The target is a DUF1858 domain-containing protein from Desulfobacter.

Target sequence: MTDKSENSSSTGAIEPGMTVLDIVSTYSATQEVFKRWDDKAGECICCNALFEPLETVSEKYNLDLSALVQELKKAADNCRNRINP

Starting nanobody, numbered sequentially along the chain: EVQLQASGGGLVQAGGSLRLSCAASGRTDSLYAMAWFRQAPGKEREFVTAIAWSDGRRSYTDSVKGRFTISRDNAKNTVYLEMNSLKPEDTAVYYCATFLDRKDPNGYPRFLILYWGQGTQVTVSS

Here is the predicted structure of the unmutated complex.
């Protein structure tokens, strides 16, 4: 009843098919992850691929998709960087 | 600061249509994109659609493709969401959001800032 075996991942809300926009709008701290990955991409991912799924982003910039997803999940769990007044 | 005013919600029968508006005011010279999100009772807020400010590129979540259309009026800093073929599962509070592109004056990489507006209720009866 209370035992949820459905998903033991910390968030489960970040999937490779989600767009950059979906992710940063849901979890504000994830924008910082993309900024760190901008160096690998050679440009601002959020600025140039906001409407692209992570799968497309990884292909466009030749990025490690699973590593990117893992970092995004960690940031989403830490959502401590949400905008505080 | 940017302020967002969403309007146009209401009660409608399944199969019906509504048009939402979201007007942005304040510091709007850095608008990058505007978006709609929704939150049904007891559920997490979810992405619905967005439109890029400069080139008009649109994105839609799968459940609304073919039924919802986002458009923009850059002169009025306003986006519109035309919702057709509404279903009871579309019932939610709809939130307008905007992404601002803040450029570093020293030429360092840009970043986006997300602002949220007040919600407008959409209720679709079966």
């Amino acid at each position: 009843m209370t035992d949820k075996s459905e998903n033991s991942s910390s968030t489960g809300a970040i999937e490779p098919g989600m767009t950059v926009l979906d992710i940063v709008s849901t979890y504000s701290a994830t924008q910082e992850v993309f900024k760190r990955w901008d160096d690998k991409a050679g440009e601002c991912i959020c600025c140039n691929a906001l409407f692209e799924p992570l799968e497309t982003v990884s292909e466009k910039y030749n990025l490690d998709l699973s590593a990117l997803v893992q970092e995004l999940k960690k940031a989403a769990d830490n959502c401590r960087n949400r905008i505080n007044p | 600061e940017v302020q967002l005013q969403a309007s146009g919600g209401g009660l409608v029968q399944a199969g019906g249509s509504l048009r939402l508006s979201c007007a942005a005011s304040g510091r709007t010279d850095s608008l990058y994109a505007m978006a709609w999100f929704r939150q049904a009772p007891g559920k997490e807020r979810e992405f619905v659609t967005a439109i890029a400010w400069s080139d008009g590129r649109r994105s839609y979540t799968d459940s609304v493709k073919g039924r919802f259309t986002i458009s923009r009026d850059n002169a009025k800093n306003t986006v519109y969401l035309e919702m057709n073929s509404l279903k009871p599962e579309d019932t939610a509070v709809y939130y307008c959001a905007t992404f601002l592109d803040r450029k570093d004056p020293n030429g360092y990489p840009r970043f986006l800032i997300l602002y949220w507006g007040q919600g407008t209720q959409v209720t679709v009866s079966s």

Nothing here is measured in a lab: every structure is modelled, and every outcome is a computed judgment of the interface.

## Mutant 1: F111Q

The starting nanobody has no reliable pose, so F111 in its CDR3 has no assignable contacts. What happens when this aromatic residue becomes a polar glutamine?

Prediction: The mutant underperforms in silico, and the starting design remains the parent. The pose is still unresolved, leaving no contacts to explain the loss.

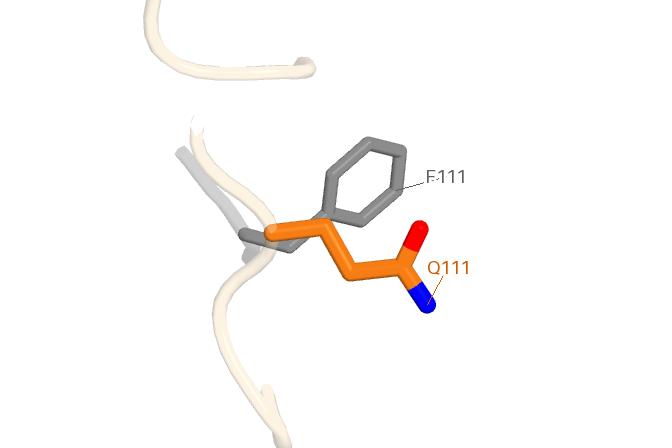
F111Q, with the old binder laid onto the new pose and no target residue near enough to draw; close-ups show old side chains in gray, new ones in orange and target residues in blue. Here and below, any dashes link polar atoms that lie close in one sampled model; some don't hold up in repeat predictions, and the text doesn't count them.

## Mutant 2: R110I

Next door in CDR3, R110 also has no assignable partner. What does exchanging its positive charge for a branched hydrocarbon do?

Prediction: R110I is expected to be a stronger binder and becomes the parent. A pose emerges in which the backbone of I110 hydrogen-bonds to target K35. Since that bond does not use the side chain, the gain may come from removing a positive charge near the lysine.

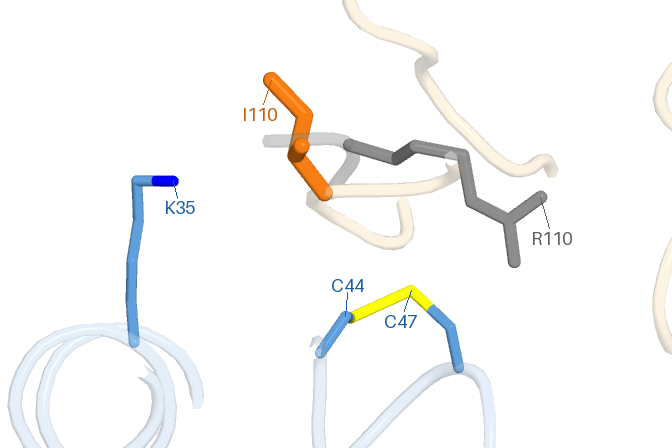
R110I beside target K35, C44 and C47.

## Mutant 3: I110F

The parent's I110 meets target K35 through its backbone. How does an aromatic ring fare here?

Prediction: The change is predicted to be harmless but brings no gain, so I110 stays. F110 rests against K35 in place of the hydrogen bond, apparently an even trade.

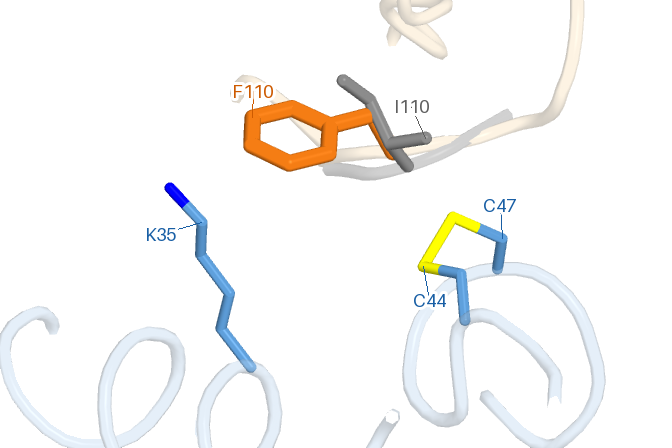
I110F with target K35, C44 and C47.

## Mutant 4: F99Q

F99, in the binder's CDR3, lies against target L21. What follows if glutamine takes its place?

Prediction: The mutant is predicted to bind far more weakly and is dropped. It no longer settles into a dependable pose. A polar amide is probably a poor substitute for a ring against the leucine's hydrocarbon surface.

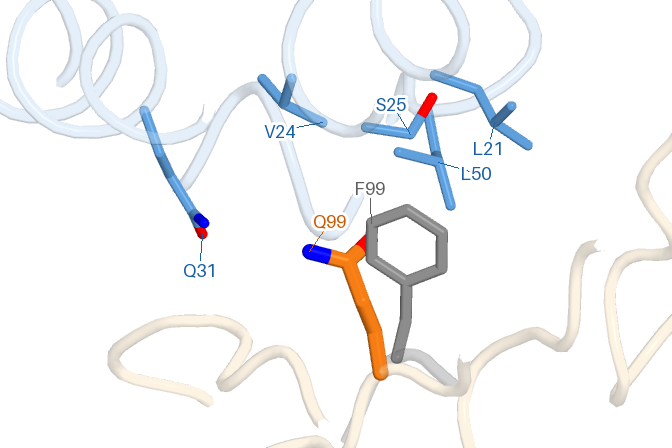
F99Q laid onto the parent's pose, near target L21, V24, S25, Q31 and L50.

## Mutant 5: F99S

Consider the same contact between binder F99 and target L21. What about the much smaller serine?

Prediction: F99S is expected to be a weaker binder, though the loss is smaller than with glutamine, and F99 stays. The pose is again uncertain. Two polar residues of different sizes both fall short, suggesting that this site needs hydrophobic bulk.

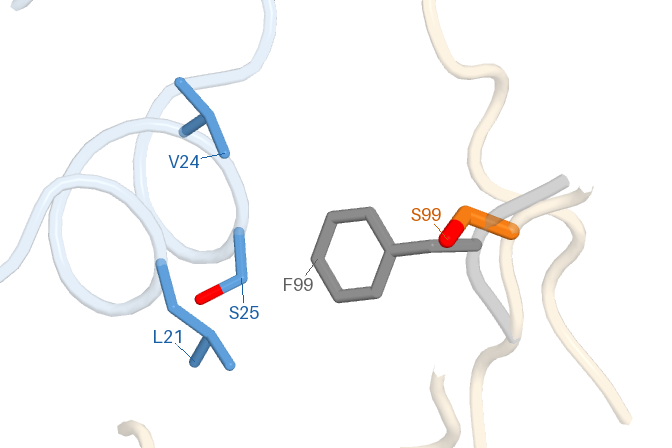
F99S laid onto the parent's pose, near target L21, V24 and S25.

## Mutant 6: I51T

The binder's I51, in CDR2, only grazes the target's F51. Threonine keeps the branching and adds a hydroxyl group; what is the effect?

Prediction: Computed binding is about the same, and the parent is retained. T51 makes the same glancing contact, so this side chain probably contributes little to the interface.

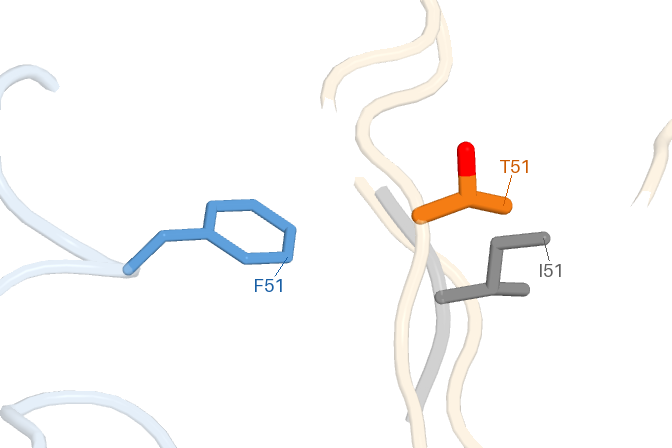
Binder I51T next to target F51.

## Mutant 7: Y32H

In CDR1, Y32 hydrogen-bonds to the backbone of target C47 and presses against C47 and L50. What does histidine do in its place?

Prediction: Y32H outperforms the parent in silico by a wide margin and replaces it. H32 keeps both the hydrogen bond and the packing on C47, but gives up L50. The contacts alone do not explain so large a gain. Perhaps the smaller ring makes the same bond with less crowding.

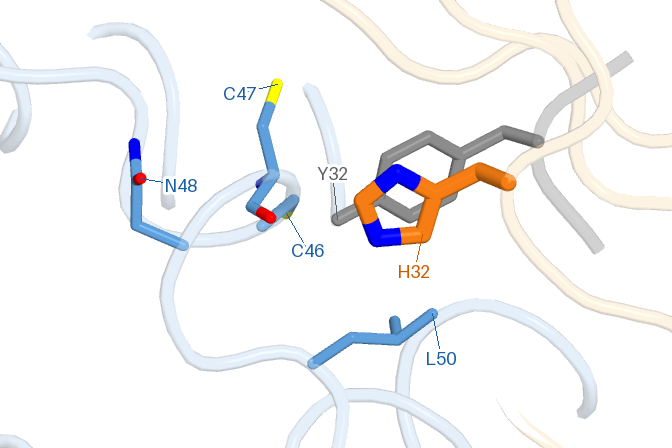
Y32H with target C46, C47, N48 and L50.

## Mutant 8: L112Y

L112 in CDR3 hydrogen-bonds to target Q31 through its backbone, while its side chain nestles against C46, C47 and L50. How does tyrosine compare?

Prediction: The change is predicted to be harmful and is not kept. The pose shifts, and Y112 merely brushes Q31. Binder D101 now meets target C47, P109 moves from C47 to C44, F111 moves from Q31 to C46, and L114 leaves S25. The longer, polar-tipped ring probably fits the leucine's site poorly and displaces the loop.

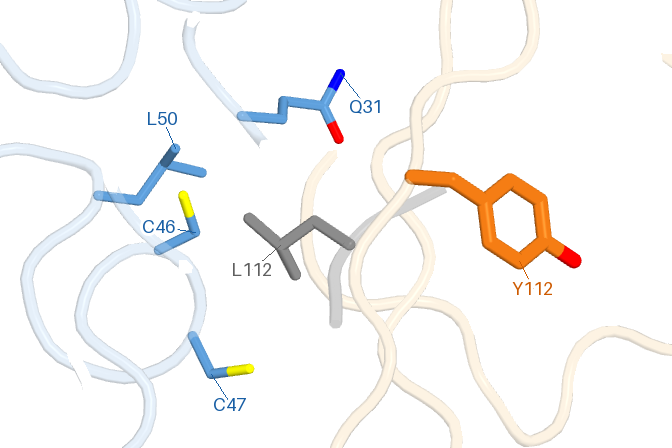
L112Y among target Q31, C46, C47 and L50.

## Mutant 9: I110Y

In the current parent, binder I110 only skims target D38, C44 and C47. What would tyrosine make of this position?

Prediction: The mutant performs about equally in silico, so I110 remains. Y110 lightly touches C44 and C47. With isoleucine, phenylalanine and tyrosine all comparable, the earlier gain here seems to owe more to losing arginine than to any particular fit.

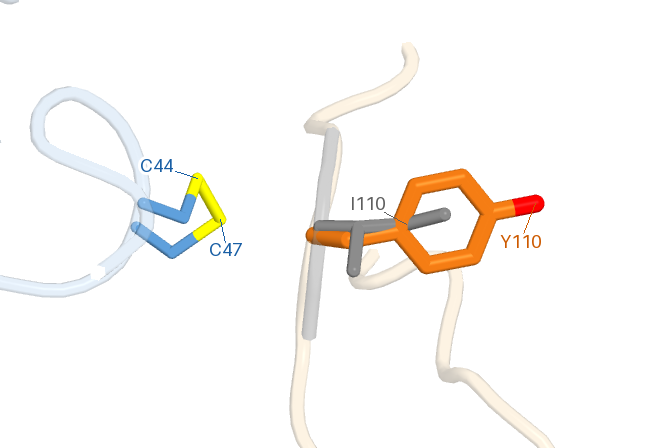
I110Y near target C44 and C47.

## Mutant 10: F99H

The binder's F99 now contacts both L21 and L50 of the target. What happens with histidine, a smaller and more polar ring?

Prediction: F99H is expected to be a much weaker binder and is set aside. The pose moves, H99 makes only faint contact with L21 and S25, and binder L114 loses target S25. Together with glutamine and serine, this suggests that the target's leucines need a large nonpolar partner, and that a ring alone is not enough.

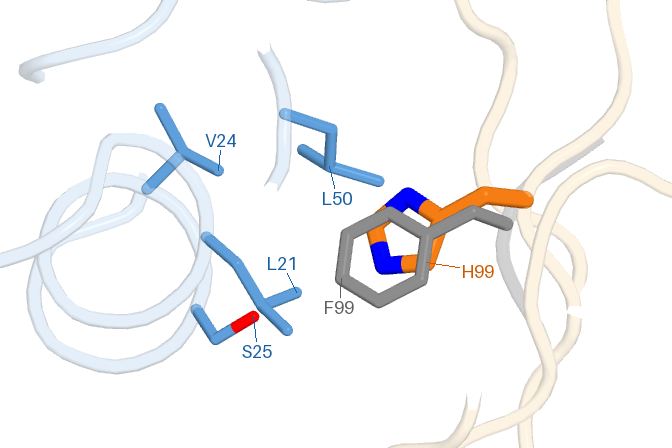
F99H with target L21, V24, S25 and L50.

## Mutant 11: A33K

A33 in CDR1 sets its methyl group against target F51. What is the result of placing a long, charged lysine there?

Prediction: Binding is predicted to be far weaker, and A33 stays. No convincing pose remains. A spot that suits alanine may have neither room for lysine nor a way to satisfy its charge; this mutant cannot separate the two.

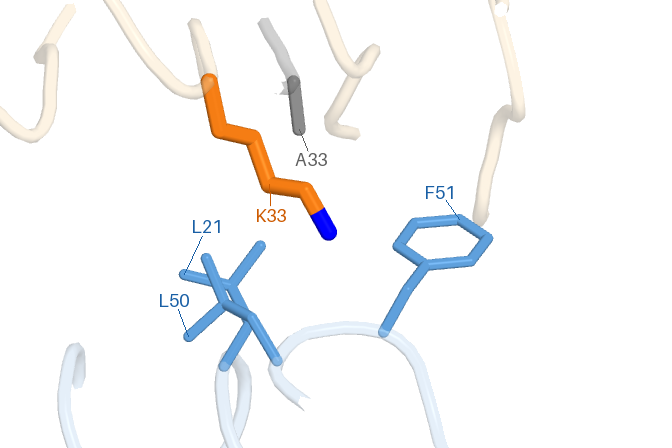
A33K near target L21, L50 and F51.

## Mutant 12: L112W

Return to binder L112, with its backbone bond to target Q31 and its packing against C46, C47 and L50. How does tryptophan fare?

Prediction: L112W underperforms severely in silico and is discarded. The model cannot place the binder with confidence. Tryptophan is largely hydrophobic, so its bulk is the likelier problem.

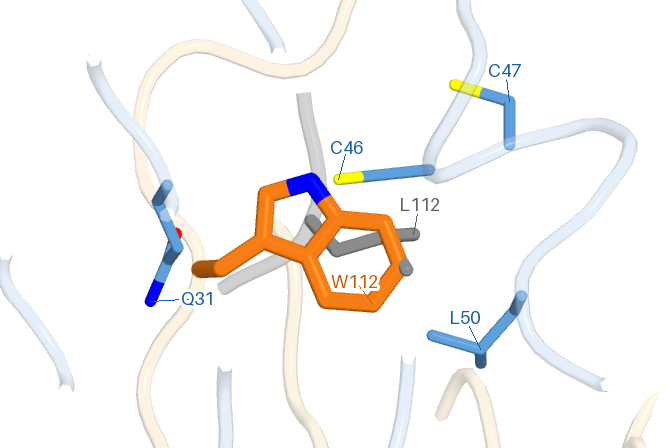
L112W with target Q31, C46, C47 and L50.

## Mutant 13: L112F

Phenylalanine resembles tyrosine without the hydroxyl. What does it do to the contacts of binder L112 with target Q31, C46, C47 and L50?

Prediction: The mutant is predicted to bind more weakly, so leucine stays. F112 preserves the Q31 bond and the packing on C46 and L50 but loses C47, while binder P109 picks up target C44. Even a wholly nonpolar ring seems to match this surface less well than a compact, branched chain.

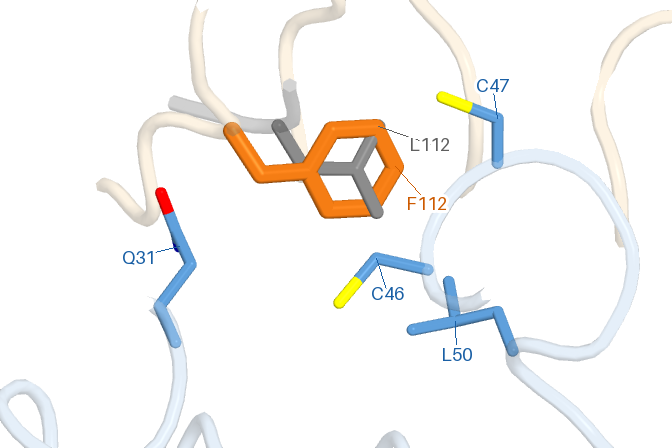
L112F against target Q31, C46, C47 and L50.

## Mutant 14: L112D

Aspartate is branched much like leucine but carries a negative charge. What happens when it replaces binder L112 beside target Q31, C46, C47 and L50?

Prediction: The change is predicted to be very harmful, and the parent stands. The pose shifts and D112 keeps only a slight touch on Q31. Binder F111 gains target C46, while L114 loses S25. Burying a carboxylate against cysteines and a leucine is probably costly, so the site appears to select for both shape and hydrophobicity.

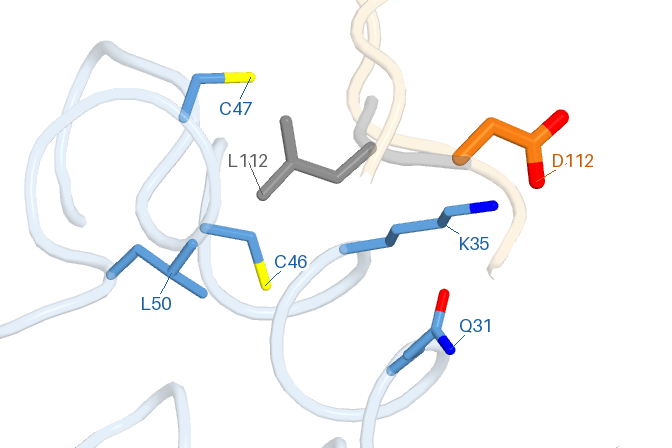
L112D with target Q31, K35, C46, C47 and L50.

## Mutant 15: F111K

In the parent's CDR3, F111 lies along target Q31 and K35. How does lysine behave in that position?

Prediction: F111K is expected to be a weaker binder and is not carried forward. The packing disappears, and K111 puts a positive charge close to that of K35. Repulsion probably adds to the cost of losing the ring.

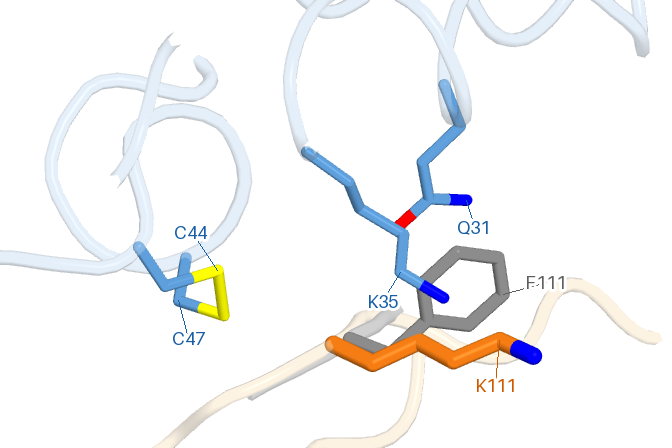
F111K near target Q31, K35, C44 and C47.

## Mutant 16: F111L

Leucine is nonpolar but not aromatic. What does it do where binder F111 meets target Q31 and K35?

Prediction: This mutant underperforms in silico, so F111 remains. L111 contacts Q31 but not K35. The backbone of binder I110 regains its bond to K35, while L114 loses target S25. Since glutamine, lysine and leucine all fall short, the broad aromatic face probably matters, perhaps because it can lie along the lysine's side chain.

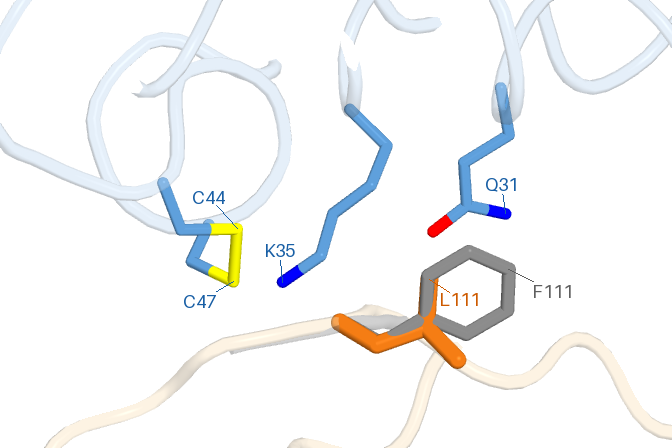
F111L with target Q31, K35, C44 and C47.

## Mutant 17: A52L

A52 in the binder's CDR2 sits against target F51. What comes of enlarging it to leucine?

Prediction: A52L is predicted to bind more tightly and becomes the parent. L52 still packs against F51, while binder A33 loses that contact and framework residue F37 gains one with target L21. Leucine probably covers more of the aromatic ring, and the binder may seat a little differently as a result.

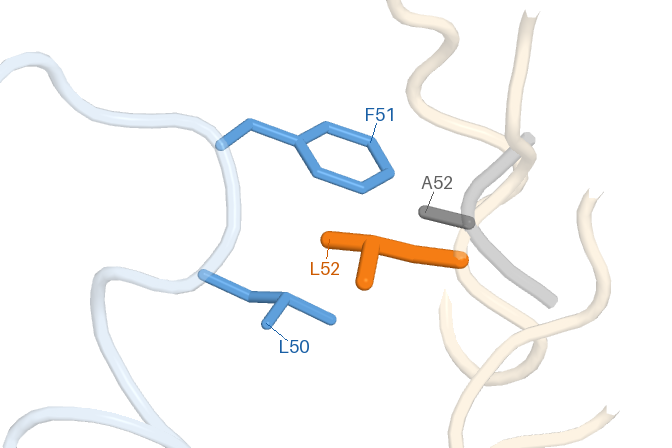
A52L against target L50 and F51.

## Mutant 18: L31I

L31 in the binder's CDR1 has no consistent contact with the target. What does its isomer, isoleucine, do?

Prediction: The change is predicted to be neutral, and the parent is kept. I31 makes no lasting contact either, which probably explains why the branching matters so little.

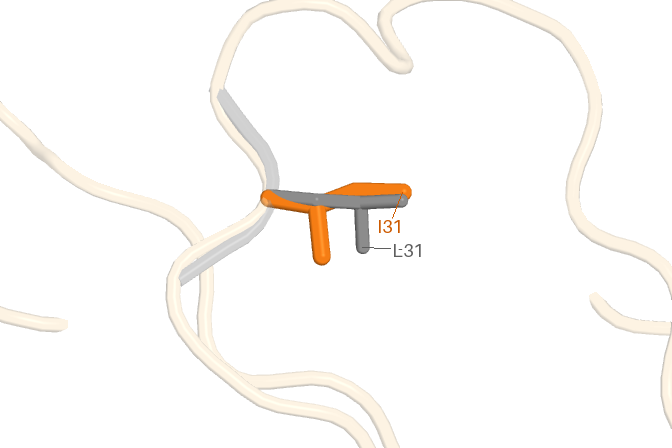
L31I, with no target residue close enough to draw.

## What the target wants

The best design carries R110I, Y32H and A52L. It is expected to be a far stronger binder than the starting nanobody, although its modelled interface is only moderately confident.

Final sequence: EVQLQASGGGLVQAGGSLRLSCAASGRTDSLHAMAWFRQAPGKEREFVTAILWSDGRRSYTDSVKGRFTISRDNAKNTVYLEMNSLKPEDTAVYYCATFLDRKDPNGYPIFLILYWGQGTQVTVSS

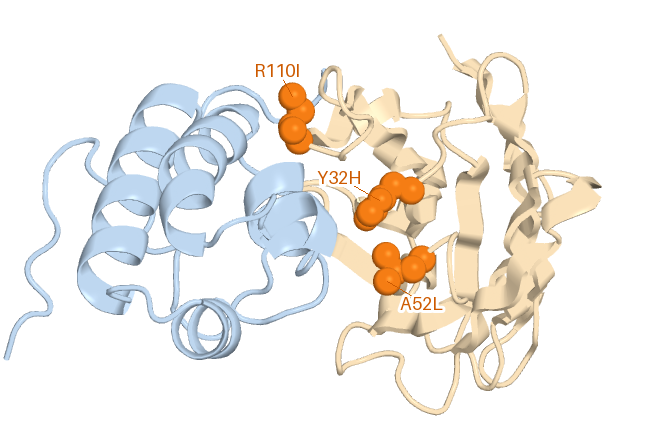
The final complex, with the target in pale blue, the binder in pale orange and the side chains that differ from the start as orange spheres.

The predictions favor close nonpolar packing, supported by hydrogen bonds that involve backbone atoms. In CDR3, they favor phenylalanine at 99 against target L21 and L50, phenylalanine at 111 along Q31 and K35, and leucine at 112 against C46, C47 and L50, with its backbone bonded to Q31. Histidine is preferred to tyrosine at 32, where it bonds to the target's C47 backbone. Leucine is preferred to alanine at 52, where it joins binder A50, R57 and S59 around target F51.

Other modelled contacts remain untested by mutation. Binder R57 forms a salt bridge with target E52, P109 meets C47, and L114 meets S25. From the framework, F37 and F47 contact target L21, F37 also reaches S25, R45 hydrogen-bonds to N84, and W116 rests on P85.

Binder positions 31 and 51 tolerate the modest changes tried, and 110 accepts several uncharged residues. The predictions disfavor positive charge at 110 or 111 near target K35, polar residues at 99, lysine at 33, and either aromatic bulk or negative charge at 112.